Reshaping a nanobody against a Lactococcus insecticola phosphohydrolase

We start with a nanobody that sits across helices and loops of its target, a phosphohydrolase from Lactococcus insecticola. Every structure and binding effect here is computed, not measured in a laboratory.

Target: MDFPEDAFSDVNHELVLAAALLHDTYDEKLVTDVAAAKANVADFLTKINFDETLQKQLFDIIDHLSFSDGLSGEVYPLDINGQIVQDADRLDAIGAFGIARTLQYGFARNRELYNPDSLPQTFHSKADYHGAKGTTINHFYEKLFLISATLHTKKAQEMAVSRDKIMLDFVSAIKEEYADVYGD

Starting design: QVQLVESGGGLVQAGGSLRLSCAASGFLFGVWRMEWYRQAPGKEREGVAEINPDGHGTRYADSVKGRFTISRDNAKNTVYLQMNSLKPEDTAVYYCNVRGNYGGKILGNYWGQGTQVTVSA

Co-folded model of the target and the binder:
């Protein structure tokens, strides 16, 4: 995980590294019992004498890395440490590896790669999302192309330029090659 | 940095027209849904219009349907709100908004500073 940094005076490198290493340990997408997994992390940190104040800051960061739920859309105000961790996590989702992971995910679910008659969707609720069928290419428009705007640090924003470009070029190439075969 | 700058507000008589613009920068404008909101004094901010990235999917609040038209120019990174047949109840600060929503999750939520629209009786 890359760590984009804009300023030195407020950054706690121990906190940032710990959050980056531990952020998946109790994610509800990855574990069945989030509360138990979180308690295990707390027990581990206590066992290794990780500073108690930093433990509270660590959990605050990890708990708020994900995108906010709901349409009202209040963004949790992470401090610089949390912003660095969130930016690094989001940067890892885009670019060349973001393309590869998105394709792998779509193929594993037998998702259609591209269908020009199936347009990217704007979802207003979770119910809208659950009823929708998407293509793998539409996922770029529905999520991946939106990520770079969410980056906090100047360094992350600079890194995202080339990652956005390769994704845009890839999607354009898929569409062009499809049209060469099936269009006219 | 995401930036949204509204313009085109002002004082107009009832029945008149105004065109609002929102200049956008710092993000991939052409792939984002854009929205207009408004807030009258003493009232909550309410949605007015939205437009999908390709410019074809639009939605309007019932109170403005048939009078307001949202449009966008992706080459200029600008979204517009054409307001016709204005009424005194349209008096508000109008805001441009961009946010992503994927599966009910908010990807980001950014607002402009707003432009005042005042419709005199």
């Amino acid at each position: 995980m890359d760590f984009p940094e804009d300023a030195f005076s407020d950054v706690n490198h121990e906190l940032v590294l710990a959050a980056a290493l531990l952020h998946d340990t109790y994610d509800e997408k990855l574990v069945t019992d989030v509360a138990a997994a979180k308690a295990n992390v707390a027990d581990f940190l206590t066992k290794i004498n990780f500073d108690e104040t930093l433990q509270k800051q660590l959990f605050d960061i990890i708990d708020h890395l994900s995108f906010s739920d709901g349409l009202s859309g209040e963004v949790y105000p992470l401090d610089i440490n949390g912003q660095i961790v969130q930016d690094a996590d989001r940067l890892d989702a885009i670019g060349a590896f973001g393309i590869a992971r998105t394709l792998q995910y779509g193929f594993a679910r037998n998702r259609e790669l591209y269908n020009p008659d199936s347009l990217p969707q704007t979802f207003h609720s979770k119910a809208d999302y659950h009823g929708a069928k998407g293509t793998t290419i539409n996922h770029f428009y529905e999520k991946l192309f939106l990520i770079s705007a969410t980056l906090h640090t100047k360094k992350a924003q600079e890194m995202a330029v080339s990652r956005d470009k390769i994704m845009l070029d890839f999607v354009s190439a898929i569409k062009e090659e499809y049209a060469d075969v099936y269009g006219d | 940095q995401v930036q949204l700058v509204e313009s085109g507000g002002g004082l107009v008589q009832a029945g008149g027209s105004l065109r609002l613009s929102c200049a956008a920068s710092g993000f991939l404008f052409g792939v984002w849904r854009m929205e207009w909101y408004r807030q009258a004094p003493g009232k909550e901010r309410e949605g007015v219009a939205e437009i999908n990235p390709d410019g074809h999917g639009t939605r309007y609040a019932d109170s403005v349907k048939g009078r307001f038209t949202i449009s966008r120019d992706n080459a200029k990174n600008t979204v517009y709100l054409q307001m016709n047949s204005l009424k005194p109840e349209d008096t508000a600060v109008y805001y441009c908004n961009v946010r992503g929503n994927y599966g009910g999750k908010i990807l980001g939520n950014y607002w402009g500073q707003g432009t005042q629209v005042t419709v005199s009786a």

Numbering is sequential along each chain. In the binder's CDR1, L28, V31 and W32 cover a largely hydrophobic target patch around F145 and L146. CDR2 reaches target H124. In CDR3, Y102 hydrogen-bonds to target H139, K105 forms a salt bridge with target D69, and I106 and L107 lie along the target loop beginning at F67.

1. We begin with L28→I, where the CDR1 leucine rests against target F145, D164 and L168. Carrying this swap, the binder is predicted to be stronger than the starting design, so we keep it. Isoleucine meets the same partners, while binder V31 gains target L146 and contacts near target H124 rearrange. Branching closer to the backbone may seat the loop better.

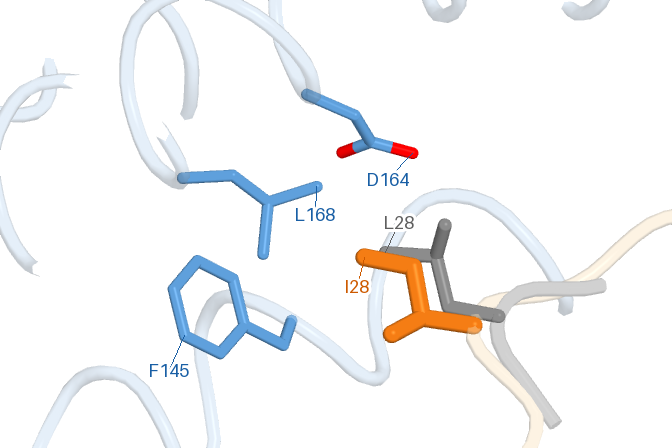
L28→I beside target F145, D164 and L168, with the old side chain gray, the new one orange and target residues blue. Only one of the repeated predictions is pictured each time, with dashes for its possible hydrogen bonds; the text follows the consensus of the predictions, so the two can differ.

2. Next is L107→V in CDR3, where leucine lies against target F67 and L146. Computed affinity turns out far lower, and leucine stays. The variant has no reliable placement on the target, so we cannot read new contacts. Valine is still hydrophobic, but perhaps too short to bridge those residues.

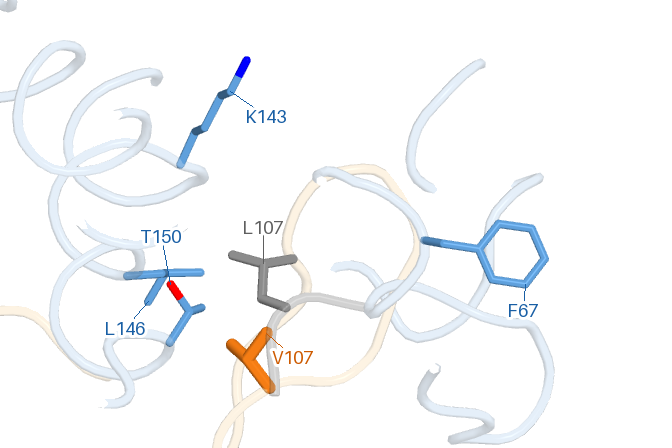
L107→V near target F67, K143, L146 and T150.

3. L107→S puts a small hydroxyl side chain in place of that same contact with target F67 and L146. The modelled binder falls far below the best design so far, and its position is uncertain. Serine probably gives up too much nonpolar surface.

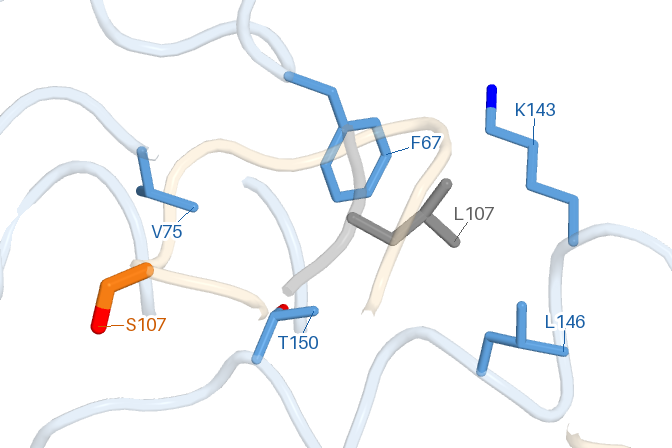
L107→S, laid onto the earlier design's pose, near target F67, V75, K143, L146 and T150.

4. Back in CDR1, V31→L lengthens a side chain touching target Y141, F145 and L146. This binder is predicted to hold the target much more loosely, so valine stays. No dependable pose emerges. The space beside those aromatic rings may suit compact valine and leave leucine crowded.

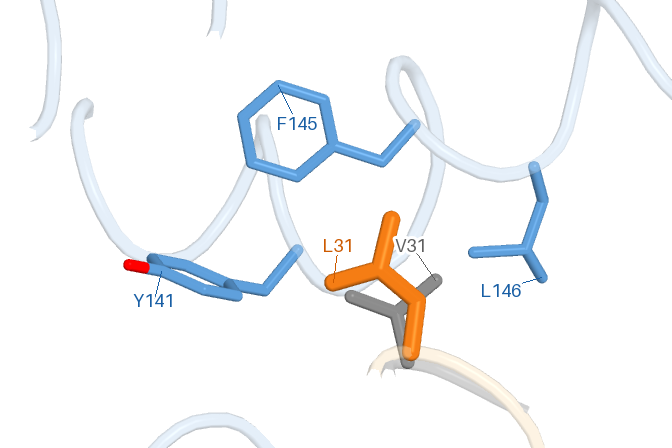
V31→L, laid onto the earlier design's pose, beside target Y141, F145 and L146.

5. L107→N offers an amide where leucine meets target F67 and L146. Edited this way, the binder is expected to bind far less strongly, and again cannot be placed with confidence. Asparagine roughly resembles leucine in shape but is polar. Together with valine and serine, it suggests that this position needs both reach and hydrophobicity.

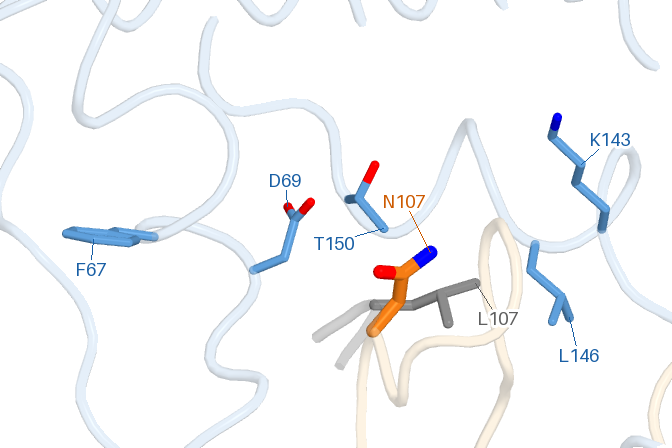
L107→N near target F67, D69, K143, L146 and T150.

6. F27→T removes a CDR1 ring that leans on target A149. With threonine in place, predicted binding is about the same, and we retain phenylalanine. Threonine finds no lasting partner, and the binder shifts: its V31 trades target L146 for L168, and its W32 hydrogen-bonds to the backbone of target F145. Gains and losses plausibly cancel.

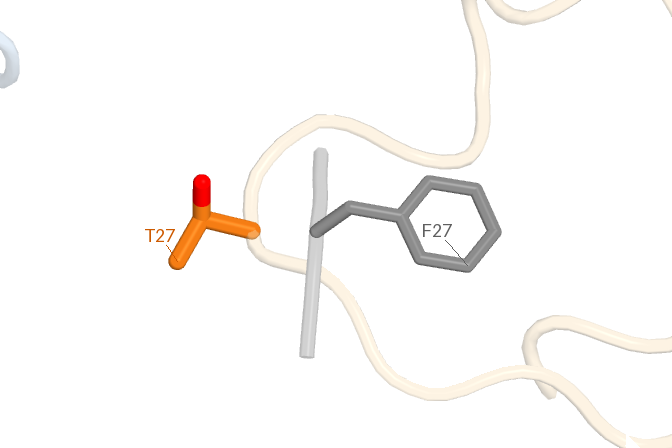
F27→T, with the old binder laid onto the new pose and no target residue close enough to draw.

7. I28→V trims a carbon from the side chain touching target F145, D164 and L168. Carrying it, the binder is predicted to be weaker than the best design so far, so isoleucine stays. Valine loses F145, the pose moves, and binder E50 loses its hydrogen bond to target H124. Branching near the backbone is apparently not enough without the length to span this patch.

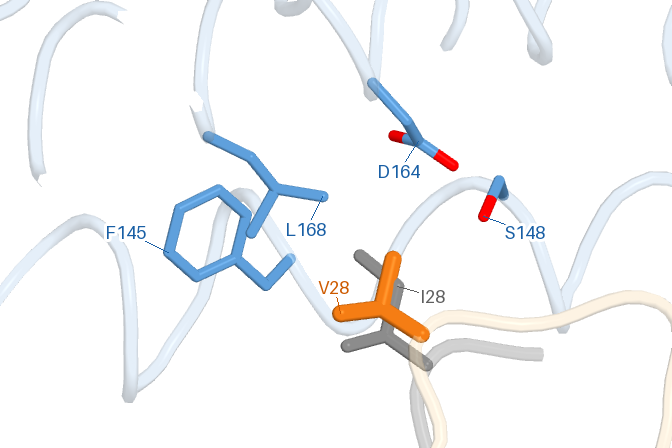
I28→V beside target F145, S148, D164 and L168.

8. Now we combine G30→E + P53→H + I106→S. The glycine has no steady partner, and the proline grazes target T122. The isoleucine touches target D69, G70, G73 and E74, while its backbone hydrogen-bonds to that of target S68. In the predictions, this binder outbinds the best design so far, and all three swaps carry forward. Binder E30 remains unengaged, H53 settles against target P120 and Y141, and S106 keeps only the backbone bond. Nearby, binder N101 and N109 reach target L71 and S72, respectively. Histidine may add useful ring packing, and serine may suit the acidic loop, but we cannot credit any swap separately.

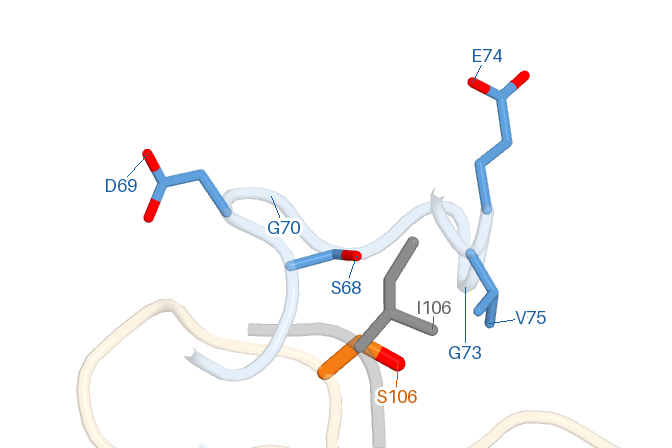
I106→S along target S68, D69, G70, G73, E74 and V75.

9. G103→W puts a large ring at a CDR3 position with no persistent target contact. Computed affinity comes out far lower, so glycine stays. Tryptophan does reach target Y129, but neighbouring binder Y102 loses its hydrogen bond to target H139 and its contact with target E142. The added bulk probably distorts the loop, costing more than the new contact returns.

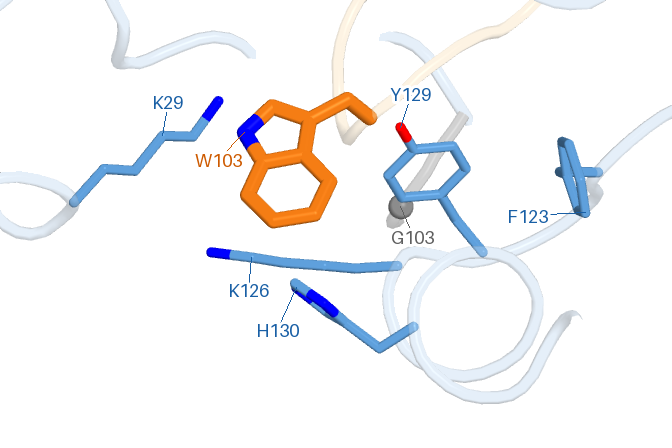
G103→W near target K29, F123, K126, Y129 and H130.

10. In CDR2, N52→S shortens a residue that only brushes target L119. This binder is expected to bind much like the best design so far, and we leave the swap behind. Serine makes no steady contact, suggesting that asparagine contributes little here.

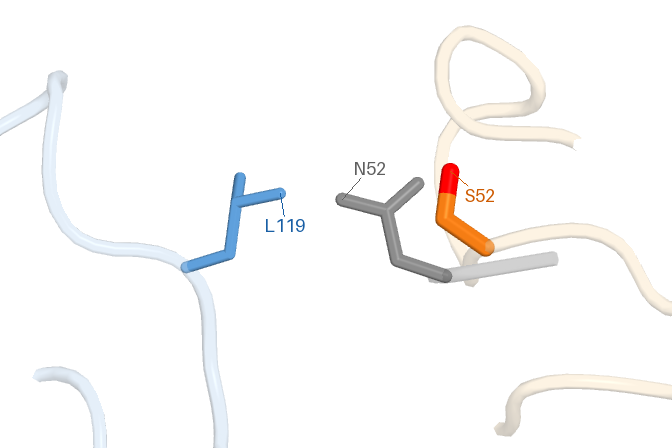
N52→S near target L119.

11. Consider G100→D + G104→L + Y110→T, all in CDR3. Binder G100 skims target L146, G104 shares a backbone hydrogen bond with target G70, and Y110 hydrogen-bonds to the backbone of target A149. With these swaps, the binder is predicted to bind far less strongly, and none is kept. There is no trustworthy pose to inspect. Replacing glycines could strain the loop, a charge could sit badly beside L146, and threonine lacks tyrosine's reach, but we cannot separate these possibilities.

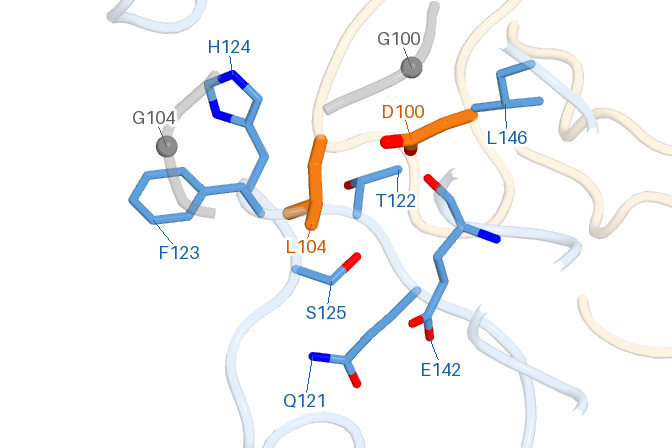
G100→D + G104→L, laid onto the earlier design's pose, near target Q121, T122, F123, H124, S125, E142 and L146.

12. Y102→L + S106→A + Y110→D also changes CDR3. Binder Y102 hydrogen-bonds to target H139 and lies against E142 and K143, while binder S106 and Y110 bond to the target backbone at S68 and A149. With these in place, modelled binding is far worse, and we keep none. The binder shifts, taking leucine to target F67, L146 and T150. Alanine merely grazes target V75, aspartate has no stable partner, and binder K105 loses its salt bridge to target D69. Together, the swaps seem to dislodge the loop's polar anchors.

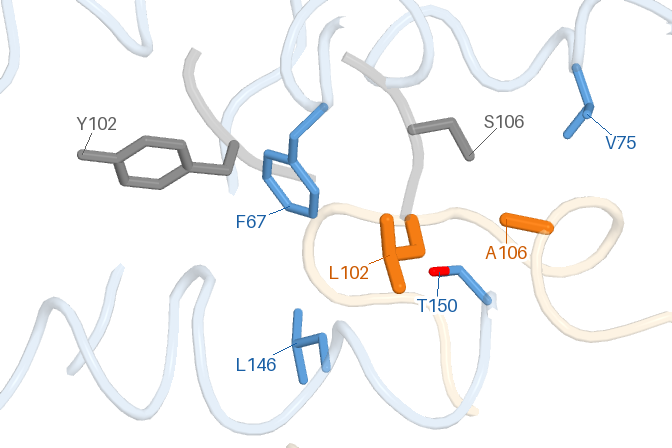
Y102→L + S106→A, with the old binder laid onto the new pose, near target F67, V75, L146 and T150.

13. N52→I revisits the asparagine at the edge of target L119. The binder roughly matches the best design so far in predicted strength, so asparagine stays. Isoleucine makes fuller contact with L119, as suits two hydrophobic side chains, and binder K105 gains a salt bridge with target E28. The contacts do not explain why no benefit follows.

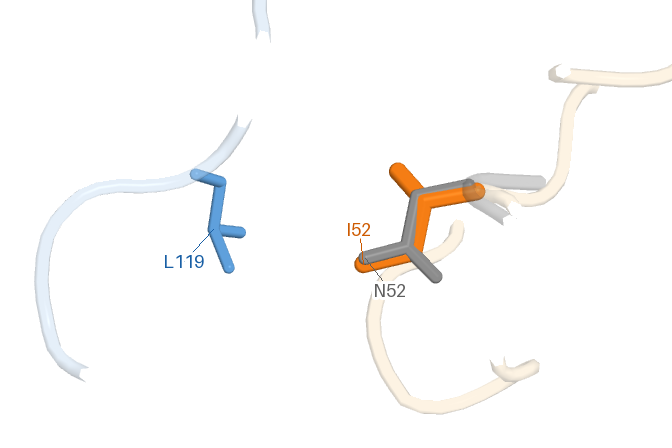
N52→I near target L119.

14. F27→L replaces the CDR1 phenylalanine, which by now only skims target A149. This binder is predicted to hold the target more tightly, and we keep the swap. Leucine touches A149 just as lightly, so the contacts leave the gain unexplained.

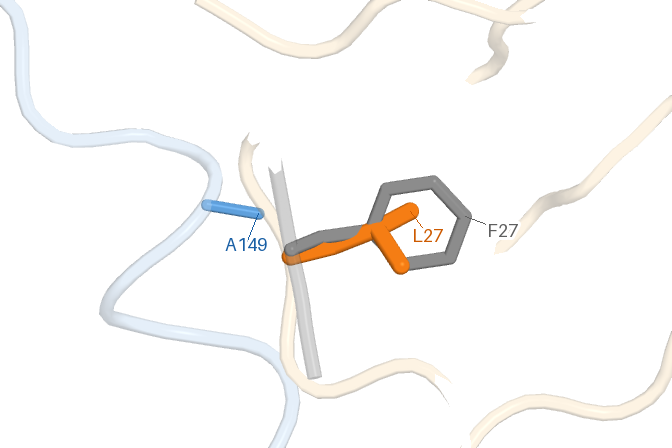
F27→L near target A149.

15. N109→I changes a CDR3 residue now in glancing contact with target S72 and G73. So edited, the binder is expected to bind about as strongly, and asparagine stays. Isoleucine lies more fully against both, but binder I28 loses target F145 and binder L107 loses target L146. The local gain may be offset at the hydrophobic patch.

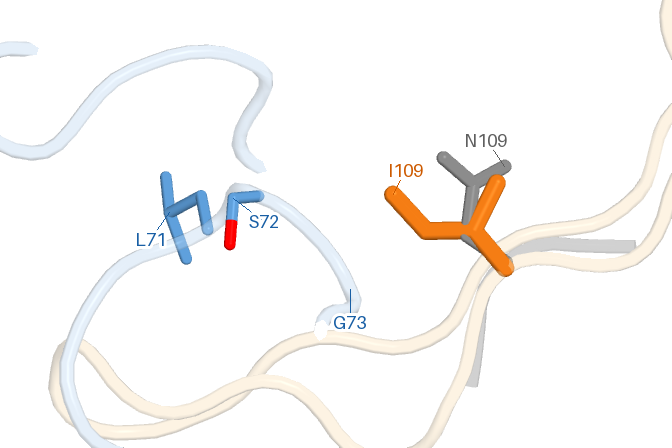
N109→I beside target L71, S72 and G73.

The best overall is design 14, carrying F27→L + L28→I + G30→E + P53→H + I106→S. It is predicted to bind far better than the starting design, with moderate confidence in its modelled interface.

Final design: QVQLVESGGGLVQAGGSLRLSCAASGLIFEVWRMEWYRQAPGKEREGVAEINHDGHGTRYADSVKGRFTISRDNAKNTVYLQMNSLKPEDTAVYYCNVRGNYGGKSLGNYWGQGTQVTVSA

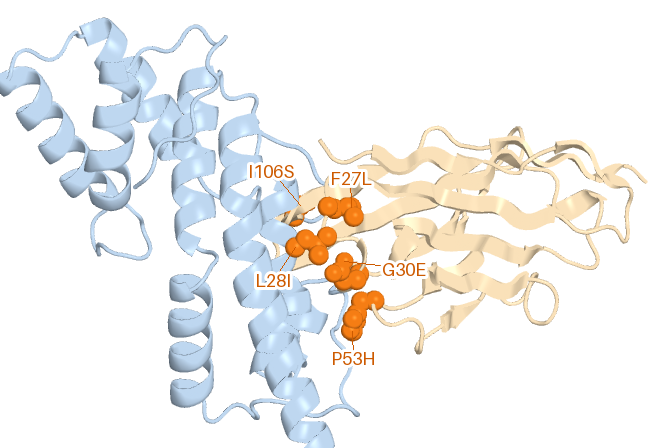
The final complex, with the target pale blue, the binder pale orange and side chains that differ from the start as orange spheres.

So what does this target want? The predictions favor closely fitted hydrophobic side chains on the binder: isoleucine at 28 across target F145 and L168, compact valine at 31 beside target Y141 and F145, and leucine at 107 between target F67 and L146. Leucine is also preferred at binder position 27, for unclear reasons.

They also favor keeping CDR3's polar anchors: Y102 to target H139, K105 to target D69, and backbone bonds from G104 and S106 to the target's S68–G70 stretch. Binder H53 and S106 are supported only as a set with E30.

The changes to avoid in the binder, on these predictions, are shortening 28 or 107, making 107 polar, enlarging 31 and putting bulk at 103. Extra hydrophobic contact at 52 or 109 brings no computed advantage, so preserve the existing anchors before reaching for new ones.